DWA2 is a WD repeat-containing protein from Arabidopsis thaliana. The site considered here spans strands and loops and mixes aromatic side chains with acidic, basic and small polar ones. The binder is a 115-residue nanobody, and both chains are numbered sequentially, without an antibody numbering scheme. All structures and outcomes are computed predictions that have not been tested experimentally.

Target: MQGGSSGIGYGLKYQARCISDVKADRDHTSFLTGTLSLKEENEVHLLRLSSGGSELLCEGLFSHPNEIWDLASSPFDQRIFSTVFSTGDSYGAAIWQIPEPYGQSNSSTLECVASLDAHVGKINCVLWCPSGNSDKLISMDEQNLVFWSLDSSKKSAEVLSKESAGMRHSLSGGAWNPHDVNSVAATSESSIQFWDLRTMKKNNSIERAHVRNVDYNLKREHILVSADDESGIHLWDLRKTKFPVQELPGHTHWTWAVRCNPEYEELILSVGTDSAVNLWFASASSEHKTSESPVEASRQRVNPLLNSYTDYEDSVYGLAWSSREPWIFASLSYDGRVVIESVKPFLPRR

Starting nanobody: QLQLVESGGGLVQAGGSLRLSCTASGRGYDMGWFRQGPGKEREFVARIKPSGGSTYYADSVKGRFTISRDNAKNTLYLQMNSLKSEDTAVYYCAAEGFNYGLDYWGKGTRVTVSS

Predicted structure:
Amino acid sequence: MQGGSSGIGYGLKYQARCISDVKADRDHTSFLTGTLSLKEENEVHLLRLSSGGSELLCEGLFSHPNEIWDLASSPFDQRIFSTVFSTGDSYGAAIWQIPEPYGQSNSSTLECVASLDAHVGKINCVLWCPSGNSDKLISMDEQNLVFWSLDSSKKSAEVLSKESAGMRHSLSGGAWNPHDVNSVAATSESSIQFWDLRTMKKNNSIERAHVRNVDYNLKREHILVSADDESGIHLWDLRKTKFPVQELPGHTHWTWAVRCNPEYEELILSVGTDSAVNLWFASASSEHKTSESPVEASRQRVNPLLNSYTDYEDSVYGLAWSSREPWIFASLSYDGRVVIESVKPFLPRR
Amino acid sequence: QLQLVESGGGLVQAGGSLRLSCTASGRGYDMGWFRQGPGKEREFVARIKPSGGSTYYADSVKGRFTISRDNAKNTLYLQMNSLKSEDTAVYYCAAEGFNYGLDYWGKGTRVTVSS
């Protein structure tokens, strides 16, 4: 077991809360992150892992007028991303374009492609459709989901539909089902809600307090992972949601985010307010599996934690796997420290 | 909705000490202290990691002020030592709720440092 910190570091000048992999960058392992400075002009950094894998290079530095609380790169265009940001008394969202030439250490002004103006309340997240035939988005405020169609050439975003999630739900985020583009999970203080975008109706829910984050397994069609403040990490088979199919301990404080690995279906990362990143091996499948013997069962599931990365001084809020190099992940702590790690030592034998 | 109530402000002579408290009506995630002096913009003073332990301070107060929190009581503290006239301000407690953003603010408690 490798011990100690050996990750590649990069320091943002200010506090930060969000990081996203640039999934559409097929040439390099890249990430976007943004700052959360109250007094200074904020920045978006385009970060690239060097070809030797020994350092994280800033390939773009862009001004952003407001504090950035969430950021998501388009899965289809490496130059397009969304931000959720402070507007003084509330929060807004916009879609931005990185100017040409992409990735040549420029500091040009970002172009605003669209503002997501259909919300009355505080916008908490923007979700990009993970597949399909157009630029589709979901944005959420505390009470509403808005479904958008983005037209980058016209620099516009058109509302396709809008629906209330209910007054007592404080929506916080969600995930778009990569196996069914008509299905979105939305998280709240009281539940995980499953929405059908064709009807804009909830068709199922899991009642669970303070669910902060969910992620779909990219290899296991019916598996969803959730993080909540009360009881850590749960794996759900969405065909039978009465009980979780597996529980993982999470963190010694609040588990803030969970991410399924895009290639290795058993690997899950989590980050928390205990200043740790935890790597989990989750063997649960979409089918229930009964152990053949008590001895075999006890040997197979002694400790699901593969590694804990603890060389952070602040809460870890940001987490992204690299889709291009799925053994690589980026983490971001609130003090603006980005860390890149490789999980190669822990990959399952095949 | 999270409510924050500060206490402990008052009049104190330069070189003196005060301890501020902020009681939250529920779970505060990231929490901190801000202040606004006469004729000045509101400025950051200190923050503390949600789990406790790690603390962060503005340069103007580092070494003189100590932030702490008691998560069992939903209470945030600011111990202010070696007070200077420049520390005269209304002090605000601020907290992040379940959703993103530093959305919850107390009404403030006044600290006046006399020479």

Each mutant is made from, and compared with, the best design so far, called the template. Mutations always refer to the binder.

The predicted binding outcome for G101N, relative to the starting template, is a large loss. Binder G101 only grazes target W69 and K122. The mutant cannot be placed reliably on the target, so its contacts offer no explanation.

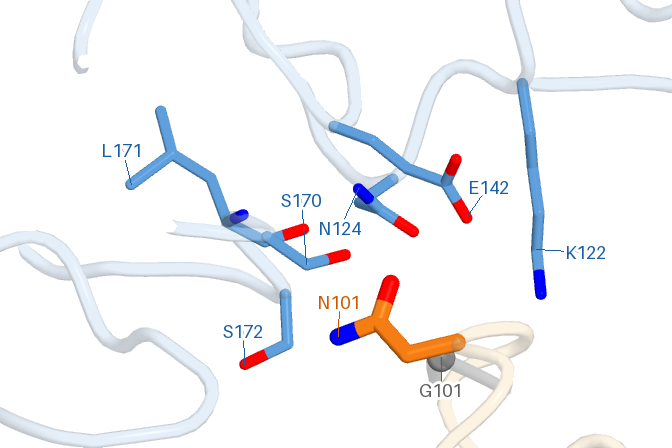
G101N near target K122, N124 and E142, with the old binder overlaid on the new pose, the old side chain gray, the new one orange and target residues blue. Throughout, dashed lines are the polar contacts of just the one model drawn; only those that persist from model to model count as bonds in the text.

The D103S mutant is predicted to bind far less tightly than the template. Binder D103 forms a salt bridge with target K122 and a hydrogen bond to target Y91, whereas the mutant has no dependable binding mode. Serine is shorter and uncharged, which suggests that the pairing with lysine matters.

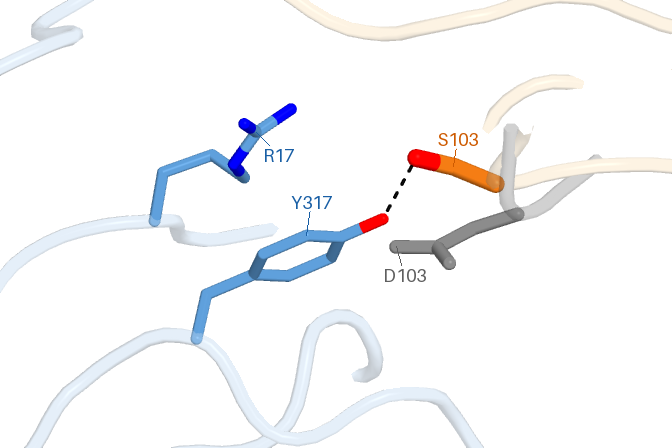
D103S with target R17 and Y317, the old binder overlaid on the new pose.

With P50S, the modelled interaction is severely undermined. Binder P50 rests against target W254 and T273, and the mutant's placement is uncertain. Serine probably gives up both the nonpolar contact and the backbone restraint of the proline ring.

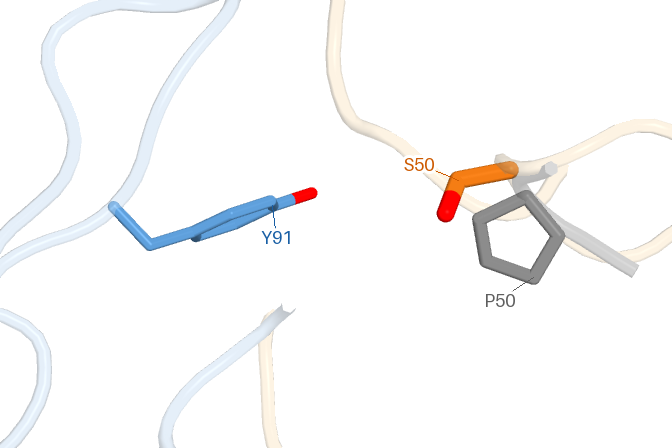
P50S with target Y91, the old binder overlaid on the new pose.

For G101S, the computed outcome is a large loss. The glycine's light contact with target W69 and K122 gives way to an unreliable pose. Even a small polar side chain appears unwelcome here, although the contacts do not show why.

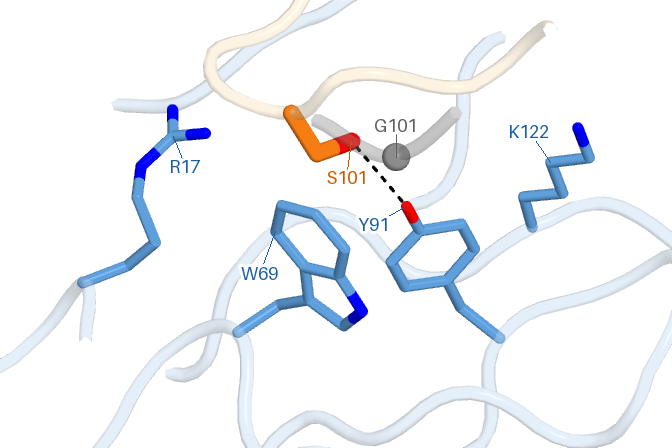
G101S with target R17, W69, Y91 and K122.

The G101E mutant is expected to bind much more weakly than the template. Glutamate could in principle pair with target K122, which lies beside the glycine, but no credible complex emerges. The starting design remains the template.

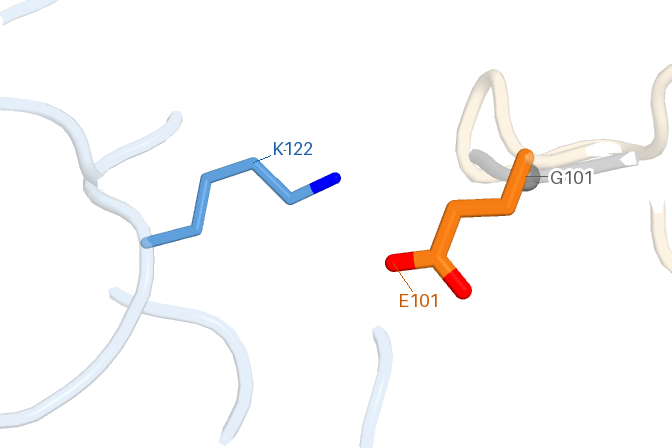
G101E with target K122, the old binder overlaid on the new pose.

With K49N, the predicted interaction is reinforced. Binder K49 hydrogen-bonds to target S275, whereas N49 bonds to target S315. Binder S54 and Y56 gain contact with target D314 and Q15, respectively, while binder D30 leaves target Y334 and Y56 loses its bond to the target E313 backbone. A short, neutral amide may fit among these polar residues better than a long, basic chain. This mutant becomes the template.

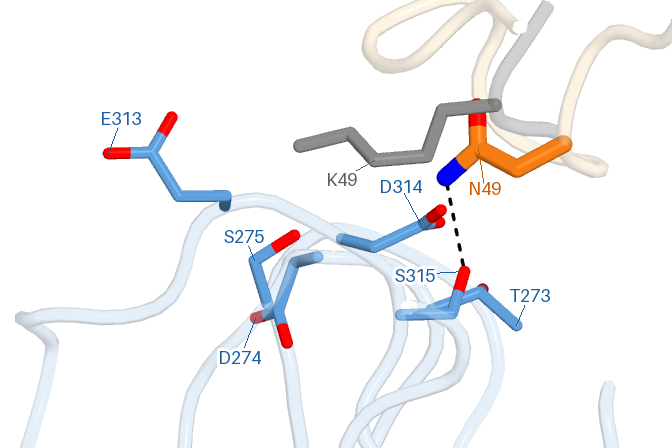
K49N with target T273, S275, D314 and S315.

The computed binding outcome for D30E is a gain. In the template, binder D30 forms a salt bridge with target R17 and a hydrogen bond to target Y317. E30 gives up the salt bridge, keeps the hydrogen bond and lies against target Y317 and Y334, while binder N49 adds a bond to the target T273 backbone. The extra methylene seems to bring enough aromatic contact to outweigh both the lost ion pair and the nearby negative charge of target D314. D30E is carried forward.

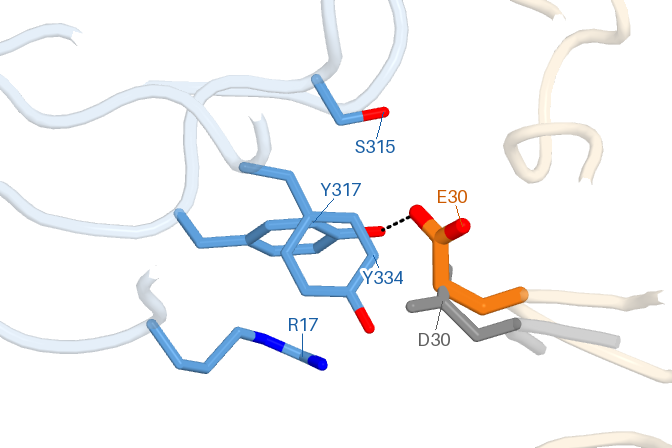
D30E with target R17, Y317 and Y334.

The S51H mutant is predicted to bind about as tightly as the template. Either side chain contacts target H253, but histidine lacks the serine's hydrogen bond to the target T273 backbone. Elsewhere, binder N99 gains a bond to target S170, and binder Y100 loses contact with target I123. These changes apparently balance, and S51 is retained.

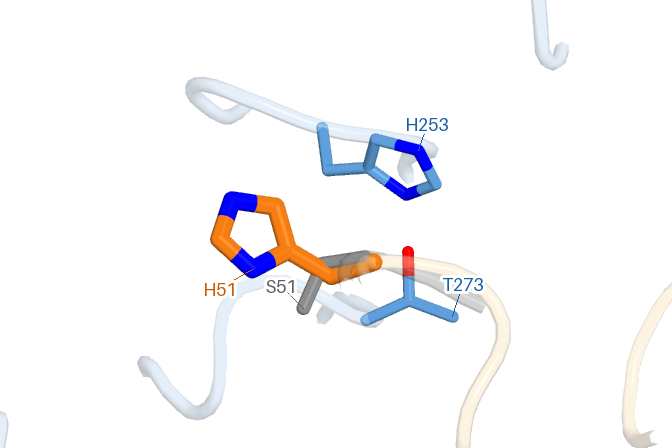
S51H with target H253 and T273.

With Y56W+N99A, the modelled interaction is essentially undisturbed. Binder W56 preserves the tyrosine's hydrogen bond to target D314 and its packing against D314 and D335, but not the bond to the E313 backbone. Binder N99 sits against target N124 and S172, whereas alanine only brushes N124 and E142. The asparagine therefore seems dispensable, at least in this pairing. The template is unchanged.

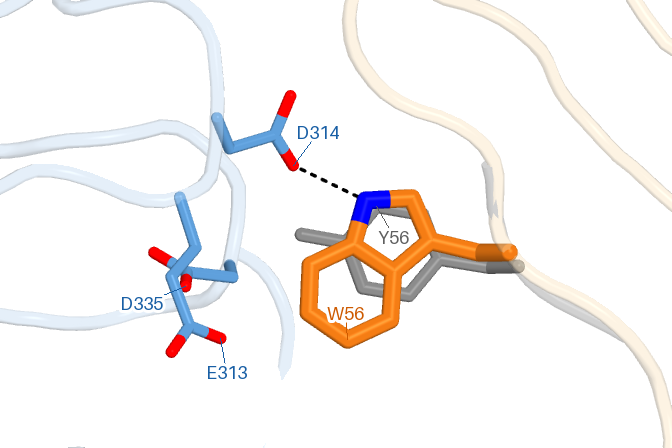
Y56W with target E313, D314 and D335.

The predicted outcome for N99T+G101F is a wash. Binder T99 leaves target N124, hydrogen-bonds to target E142 and contacts S170 and S172. Where glycine made little contact, binder F101 spreads over target W69, F85, S86, Y91 and K122. Its neighbour Y100, however, loses contact with target V84 and its backbone bond to target K122. Position 101 can thus hold a large residue, at least alongside T99, perhaps because this aromatic patch suits a ring better than the earlier polar side chains. Neither mutation is kept.

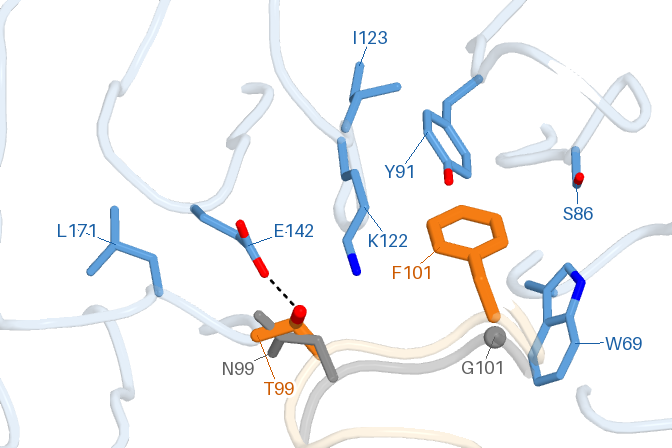
N99T+G101F with target W69, Y91, K122 and E142.

The F98W+N99S mutant is predicted to bind slightly more tightly than the template. Binder W98 keeps the phenylalanine's contacts with target S172, S188, E189, H210 and R212, extends to S170 and V211, and hydrogen-bonds to the S170 backbone. Binder S99 trades target N124 and S172 for K122. The larger indole, which can also donate a hydrogen bond, plausibly fills this region better, but the small gain cannot be assigned to either mutation alone. Both enter the template.

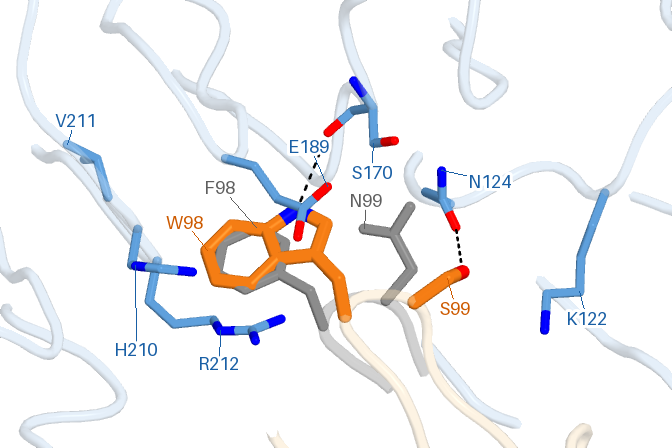
F98W+N99S with target K122, S170, H210, V211 and R212.

With W98Y+S99Y, the computed interaction is undermined. Binder Y98 hydrogen-bonds to target S172 and the backbone of S188, E189 and V211, but lacks the tryptophan's packing against S170, H210 and V211. Binder Y99 shifts from target K122 to N124, E142, S170 and S172, and binder Y100 loses its hold on target V84 and K122. The new polar contacts apparently fail to repay these losses, though either mutation could be responsible. The template stands.

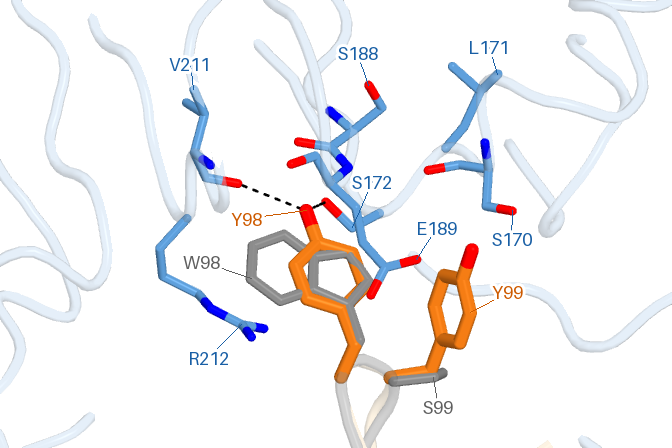
W98Y+S99Y with target S170, S172, S188, E189 and R212.

For R27E+W98S, the predicted outcome is a large loss. Binder R27 forms salt bridges with target D229 and E230 and lies against H210 and W254, while binder W98 covers the surface around target S172 and R212. The mutant has no trustworthy pose and is set aside. Repulsion from the acidic pair and removal of the aromatic ring are both likely costs, but their shares cannot be separated.

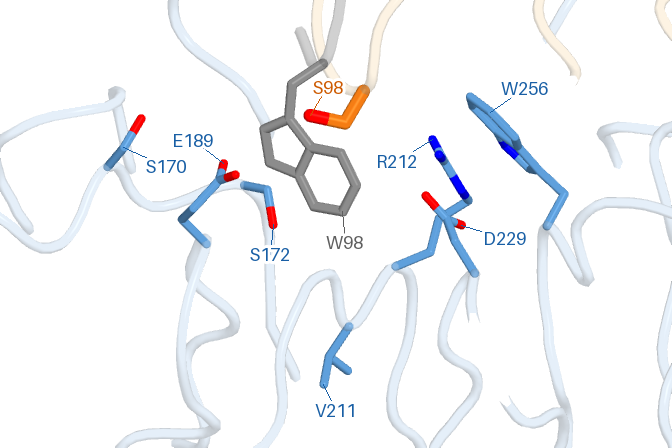
W98S with target S170, S172, E189 and R212.

The N49R mutant is expected to bind less tightly than the template. Binder N49 hydrogen-bonds to target S315 and the T273 backbone. Arginine instead bonds to target S275, as lysine did, and presses against D314 and S315, while binder S54 loses its contacts with target E313 and D314. A long, basic side chain again seems to fit poorly despite the acidic neighbours, and N49 stays.

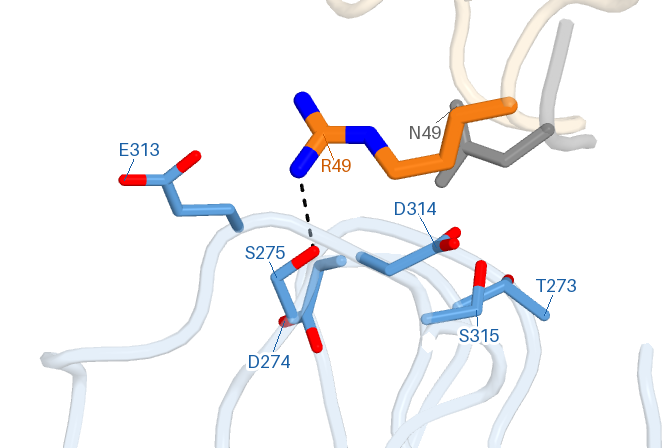
N49R with target S275, E313, D314 and S315.

The best design of the series carries D30E+K49N+F98W+N99S. It is predicted to bind far better than the starting nanobody, and its interface is modelled with confidence.

Final nanobody: QLQLVESGGGLVQAGGSLRLSCTASGRGYEMGWFRQGPGKEREFVARINPSGGSTYYADSVKGRFTISRDNAKNTLYLQMNSLKSEDTAVYYCAAEGWSYGLDYWGKGTRVTVSS

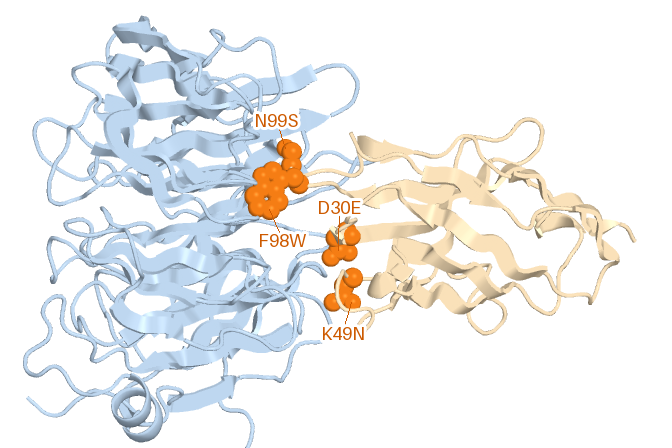
The final complex, with the target pale blue, the binder pale orange and side chains that differ from the start as orange spheres.

Against DWA2, the predictions favor a binder that combines aromatic packing with well-placed charges. Binder position 98 suits a large aromatic residue against target S170, H210, V211 and R212, with tryptophan beside S99 the best combination tried. Binder Y29 and P50 cover target W254, and binder Y100 covers target W69, although of these only the proline was varied. Binder D103 pairs with target K122 and binder R27 with target D229 and E230, while the untested binder R47 and E96 pair with target D314 and R17, respectively. Glutamate is preferred to aspartate at binder position 30, where it packs against target Y317 and Y334, and a short amide is preferred at position 49. Binder positions 51, 56 and 99 show some tolerance for change. The predictions disfavor lysine or arginine at 49, serine at 50 or 103, and asparagine, serine or glutamate at 101, as well as paired tyrosines at 98 and 99 and charge reversal at 27 combined with loss of the ring at 98.